# Reading a nanobody interface on a MazF-family toxin

The target is a MazF-family toxin from Pediococcus, part of a toxin-antitoxin system.

Target sequence: MKINDIATAFVRYLKFDDGKRRPILIVKVKNEFVLAFKITSKFASKSKSVRKNYFEITQWKKANLKKPSWVNLNAQPLEFPIKMVGKSFGHLSEKDRVSFYEFLKKRY

The binder is a 121-residue nanobody, numbered sequentially rather than by an antibody scheme.

Starting sequence: EVQLVESGGGTVQPGGSLRLSCEVSGTIGWVIFQGWDRQAPGKQRELVATISNDGVIIYADSVKGRFAISRDKDKNTVYLEMNNLKPEDTAVYYCDVLEASRSGGNLYISWGQGTQVTVSS

The site on the toxin spans a helical face bearing R97, V98, Y101 and K105, strand residues including K28 and F37, and loop residues including I3, K30, P77 and Y108. All structures here are computed, so every effect on binding is a prediction, not a measurement. Mutations are always in the nanobody, and each trial builds on the running best.

## 1. I32→W + G104→R

Problem: CDR1's I32 rests against the toxin's V27 and K28, while CDR3's G104 has no steady partner. What do larger side chains do?

Solution: The pair is predicted to diminish binding and is dropped. No reliable pose emerges. Tryptophan may crowd its neighbors, or arginine may suit this lysine-rich target poorly.

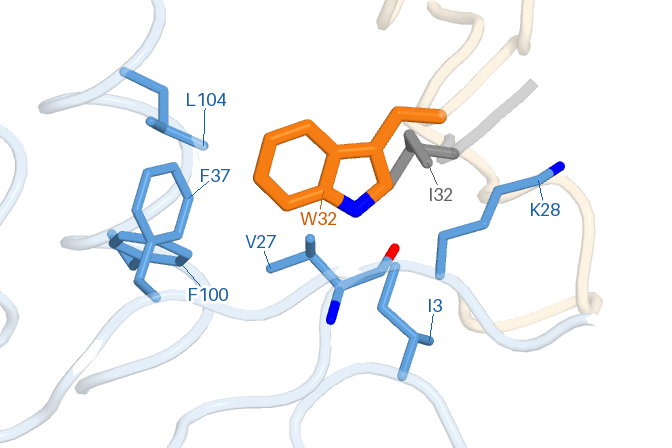
I32→W near the toxin's V27 and K28, with the old side chain gray, the new one orange and target residues blue. Throughout, dashed lines are the polar contacts of just the one model drawn; the description keeps to bonds found in a majority of the models.

## 2. W30→D + V31→I

Problem: In CDR1, W30 lies against the toxin's K28, K30 and F33, and V31's backbone hydrogen-bonds to K28. How does an acid compare with a ring?

Solution: The pair is computed to be favorable and becomes the running best. D30 forms a salt bridge with the toxin's K30, and I31 keeps the backbone bond. Charge pairing plausibly helps, though neither mutation is tested alone.

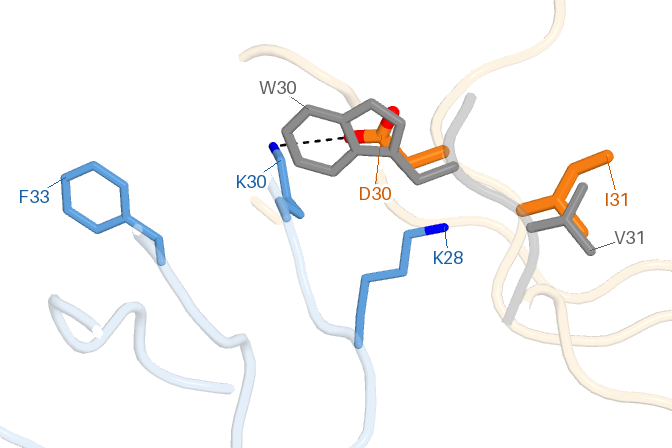
W30→D + V31→I beside the toxin's K28, K30 and F33.

## 3. D30→A + L107→I

Problem: D30 pairs with the toxin's K30. CDR3's L107 nestles among the toxin's F37, P77 and Y108, its backbone bonded to Q76. What follows from trimming one and reshaping the other?

Solution: This is predicted to be severely damaging, and the placement becomes uncertain. Alanine cannot form the salt bridge, and isoleucine's earlier branching may fit poorly; either could be responsible.

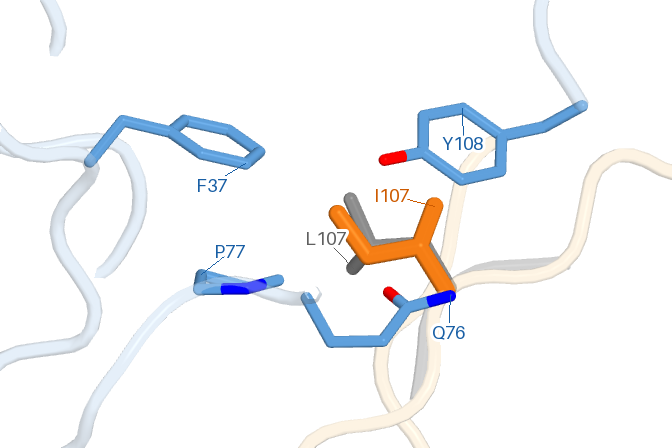
L107→I among the toxin's F37, Q76, P77 and Y108.

## 4. S52→F + L107→K

Problem: CDR2's S52 touches the toxin's I3, and L107 occupies its hydrophobic patch. How do a ring and a positive charge fare?

Solution: Predicted binding diminishes sharply, with no dependable pose. Lysine probably pays to bury its charge, and phenylalanine may be too bulky.

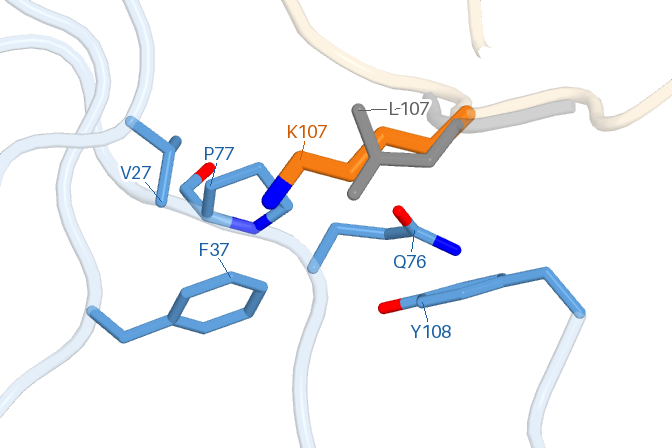
L107→K, laid onto the earlier pose, near the toxin's F37, P77 and Y108.

## 5. D96→E

Problem: CDR3's D96 forms a salt bridge with the toxin's K105. Does one more methylene matter?

Solution: The mutation is computed to be unfavorable, so aspartate stays. The model no longer settles on a pose. Since the charge is unchanged, reach and geometry probably matter.

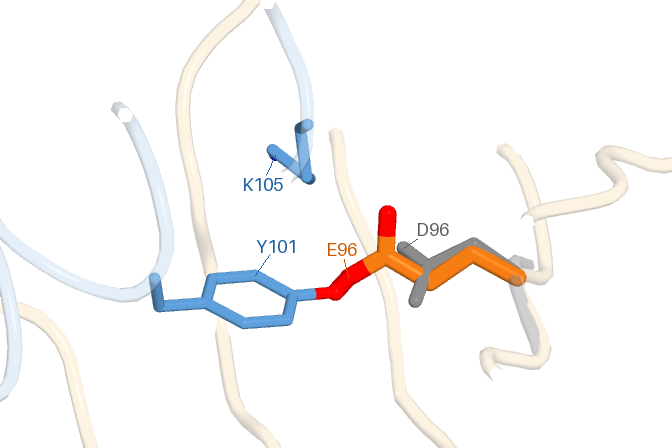
D96→E near the toxin's Y101 and K105.

## 6. I109→R

Problem: CDR3's I109 leans on the toxin's K105 and Y108. What happens with arginine beside a lysine?

Solution: It is predicted to boost binding greatly and is carried forward. R109 keeps both contacts and hydrogen-bonds to the backbone of both residues, which likely outweighs the nearby like charge. The nanobody's T50 also gains a bond to the toxin's K105, although CDR1 loses some contacts.

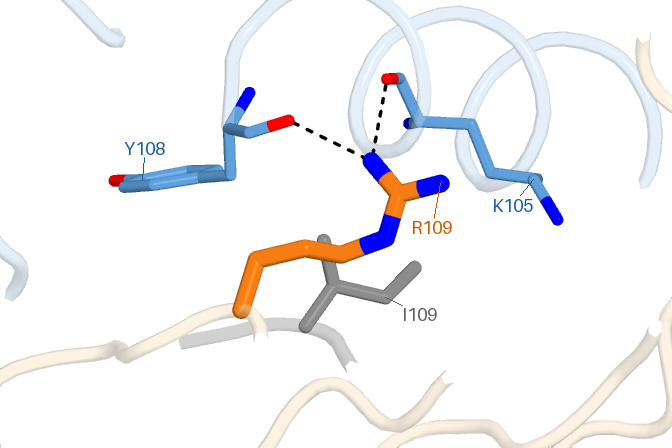
I109→R beside the toxin's K105 and Y108.

## 7. I58→N

Problem: CDR2's I58 sits against the toxin's V98 and E102. What does an amide do here?

Solution: The computed effect is strongly unfavorable. N58 bonds to the toxin's R97 and touches V98 and Y101, but the nanobody's T50 and D54 lose bonds to the toxin's K105 and N4. A nonpolar side chain seems to seat CDR2 better.

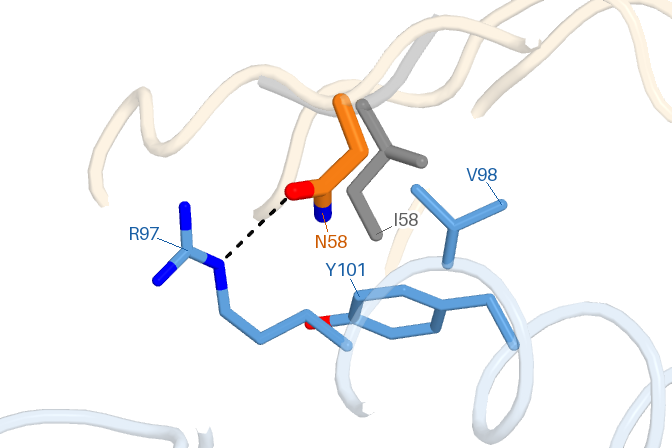
I58→N near the toxin's R97, V98 and Y101, with the old binder laid onto the new pose.

## 8. G104→Y + L107→D

Problem: G104 now grazes the toxin's E79, and L107 still meets F37, P77 and Y108. How do a ring and an acid compare?

Solution: The pair is predicted to be highly damaging and yields no trustworthy pose. Aspartate probably suits the hydrophobic patch badly, though tyrosine may also disturb the loop.

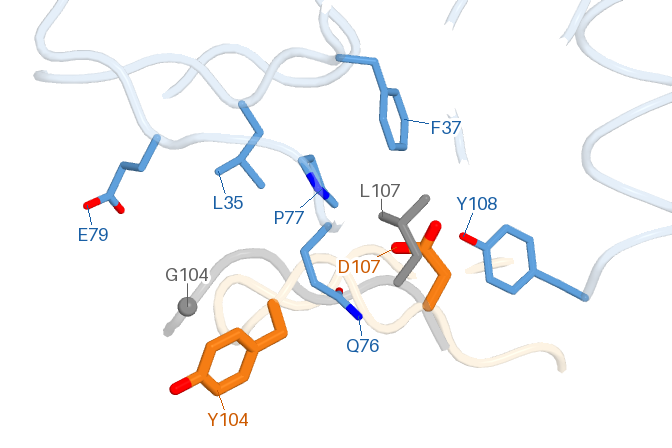
G104→Y + L107→D near the toxin's F37, P77, E79 and Y108.

## 9. V56→S

Problem: CDR2's V56 contacts the toxin's R97, V98 and Y101. What does a smaller, polar residue change?

Solution: Serine is predicted to diminish binding. It leaves the helix and only brushes the toxin's I3, suggesting that valine's nonpolar surface helps hold CDR2 there.

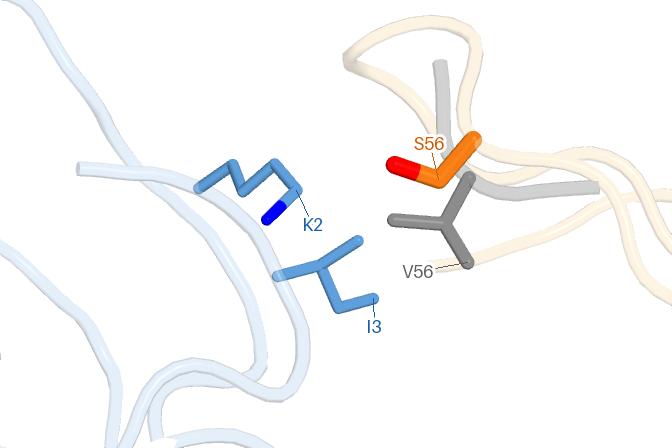
V56→S near the toxin's K2 and I3, with the old binder laid onto the new pose.

## 10. V56→T + G104→F

Problem: V56 lies on the toxin's helix, and G104 skims its E79. What about valine's polar look-alike, together with a ring?

Solution: Together they are computed to be very unfavorable. Neither new residue finds a steady partner. Threonine, like serine, loses the helix, which implicates polarity, but phenylalanine may share the blame.

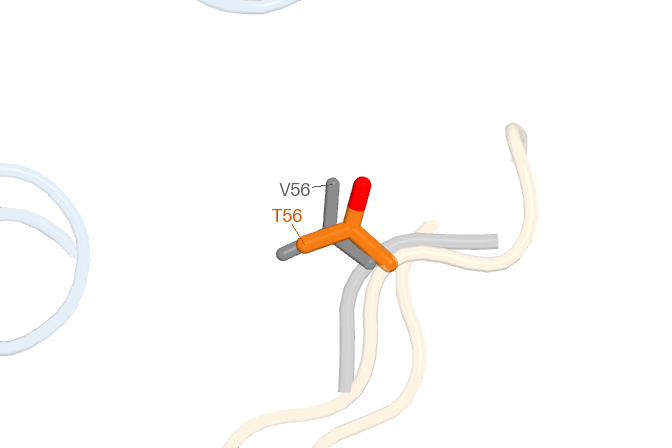
V56→T, with the old binder laid onto the new pose and no target residue close enough to draw.

## 11. S52→T + A100→S

Problem: S52 now touches the toxin's Y101, and CDR3's A100 just reaches its L35. What do an added methyl and hydroxyl bring?

Solution: The pair is predicted to be advantageous and joins the running best. T52 keeps its contact, and S100 hydrogen-bonds to the toxin's K28. The nanobody's N53 gains bonds to the toxin's Y101 and V27 backbone, while V56 loses some helix contact. The new bonds plausibly explain the gain, though the credit cannot be divided.

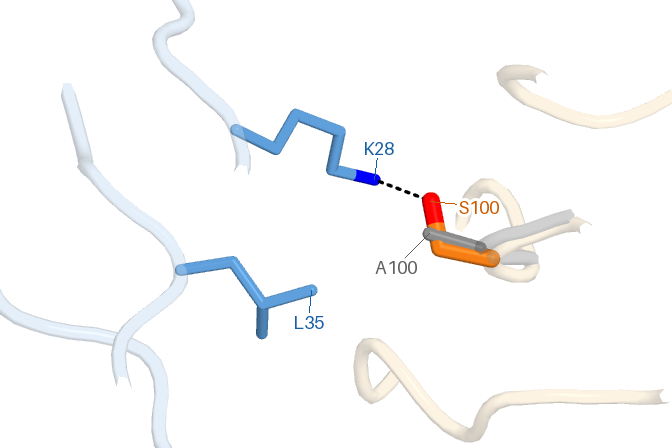
A100→S beside the toxin's K28 and L35.

## 12. F33→Y + R109→I

Problem: CDR1's F33 meets the toxin's Y101, L104 and K105, and R109 bonds to the backbone of K105 and Y108. What do a hydroxyl and a return to isoleucine do?

Solution: A large loss of binding is predicted. Y33 loses the toxin's L104, and I109 keeps its packing without the hydrogen bonds. Trial 6 suggests that removing arginine explains much of this.

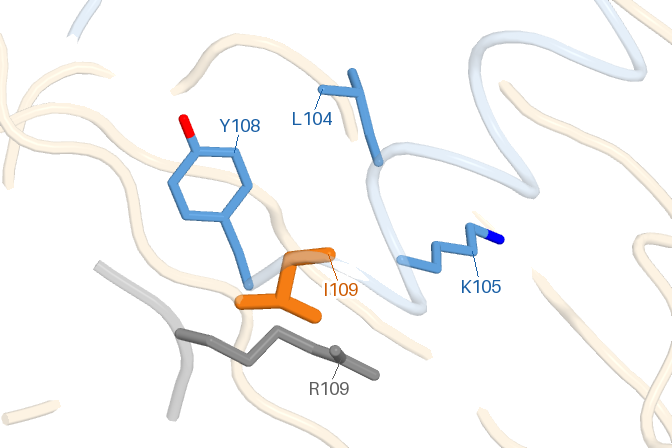
R109→I near the toxin's L104, K105 and Y108.

## 13. I57→T + G105→N

Problem: CDR2's I57 has no steady partner, and CDR3's G105 lightly touches the toxin's L35, P77 and E79. How do polar replacements fare?

Solution: They are computed to be unfavorable. T57 still finds no partner. N105 bonds to the backbone of the toxin's P77, but the nanobody's N53 loses both its bonds to the toxin, perhaps the greater cost.

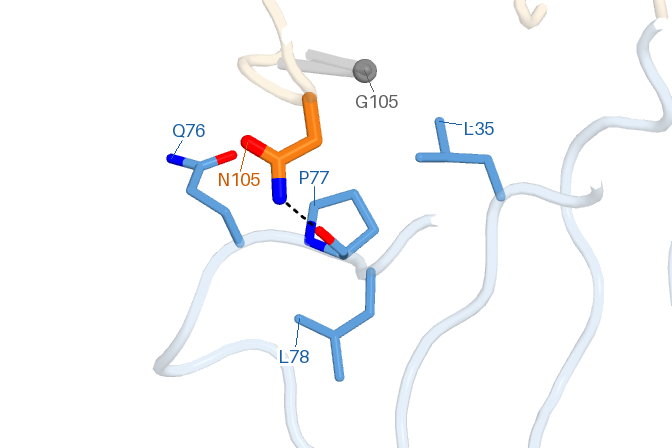
G105→N near the toxin's L35, Q76 and P77.

## 14. I32→L + T50→S

Problem: I32 now only skirts the toxin's V27, Y101 and L104, and CDR2's T50 bonds to K105. Do close relatives behave alike?

Solution: The pair is predicted to diminish binding steeply. L32 remains peripheral and S50 keeps the bond, so local contacts explain little. The nanobody's N53 loses its hold on the toxin, hinting at a shifted loop.

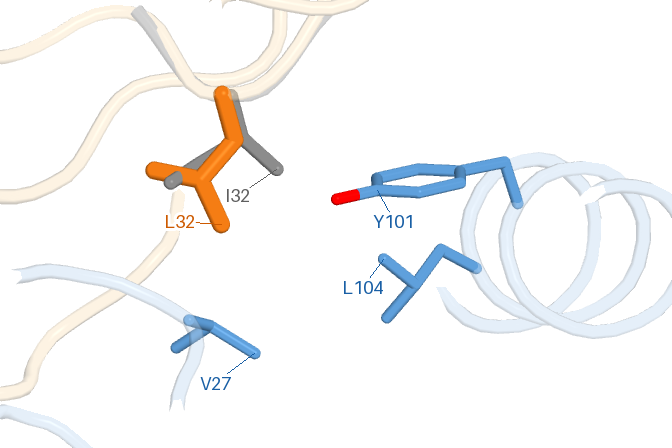
I32→L near the toxin's V27, Y101 and L104.

## 15. G105→N

Problem: G105 sits near the toxin's L35, P77 and E79. What does asparagine do alone?

Solution: It is predicted to be damaging. N105 contacts the toxin's L35 and E79 and bonds to the P77 backbone, yet the nanobody's N53 loses its bond to the toxin's V27. Glycine may permit a loop shape that side chains hinder.

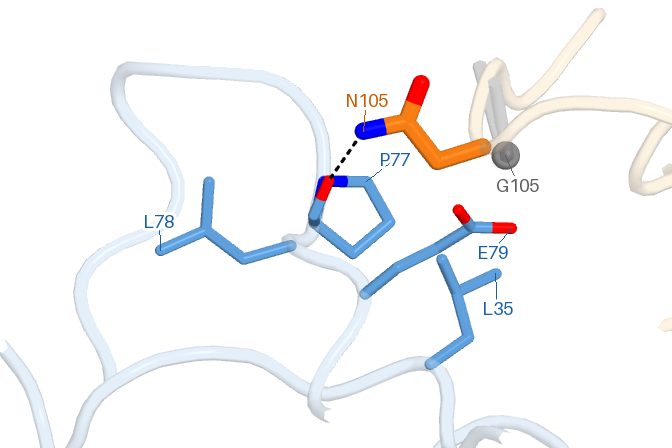
G105→N beside the toxin's L35, P77 and E79.

## 16. T52→G + G105→L

Problem: T52 rests on the toxin's Y101, and G105 edges its L35, P77 and E79. What happens when one shrinks and the other grows?

Solution: The computed result is unfavorable. G52 scarcely reaches the toxin's Y101, while L105 meets L35 and E79. The nanobody's N53 again loses its bond to the toxin's V27. Weaker packing at 52 and lost flexibility at 105 could both contribute.

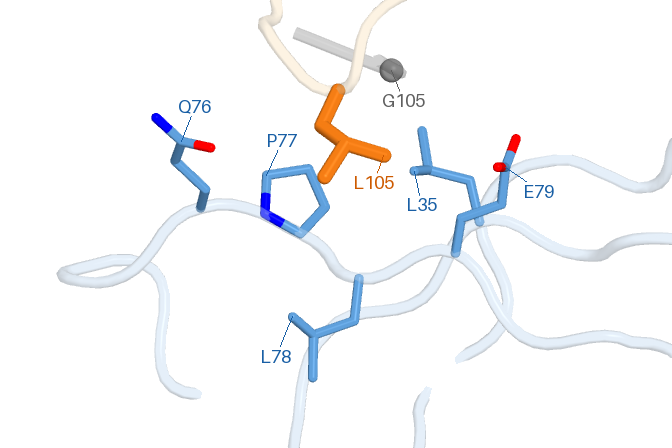
G105→L near the toxin's L35, P77 and E79.

## What this target wants

The overall best comes from trial 11 and carries W30→D + V31→I + S52→T + A100→S + I109→R. It is predicted to bind far better than the start, with a confidently modeled interface.

Final sequence: EVQLVESGGGTVQPGGSLRLSCEVSGTIGDIIFQGWDRQAPGKQRELVATITNDGVIIYADSVKGRFAISRDKDKNTVYLEMNNLKPEDTAVYYCDVLESSRSGGNLYRSWGQGTQVTVSS

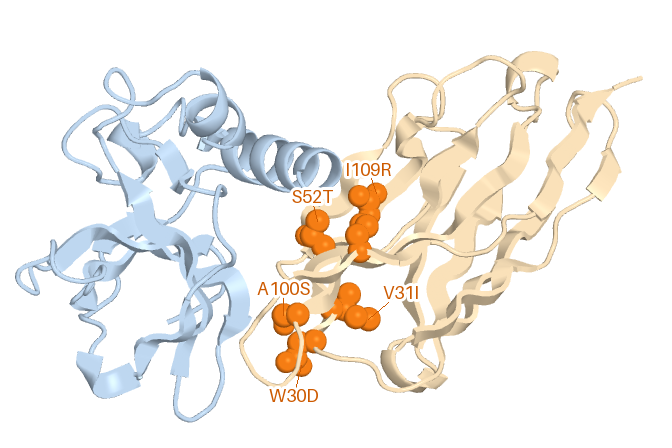
The final complex, with the target pale blue, the binder pale orange and side chains that differ from the start as orange spheres.

The predictions favor acidic and hydroxyl partners for the toxin's lysines: the nanobody's D30 and S100 around K28 and K30, and its D37, D96 and T50 around K105. In CDR2, N53 and D54 supply hydrogen bonds around the toxin's Y101. The clearest single gain is arginine at 109, which bonds to the toxin's backbone.

They also favor nonpolar side chains at the nanobody's 33, 56 and 58 against the toxin's helix, and leucine at 107 against its F37, P77 and Y108, although 33 and 107 are only changed alongside other positions.

In the nanobody, they argue against lengthening D96, making 56 or 58 polar, charging 107, or replacing the glycines at 104 and 105, though 104 is never tested alone. A new hydrogen bond can accompany weaker predicted binding when established contacts elsewhere are lost.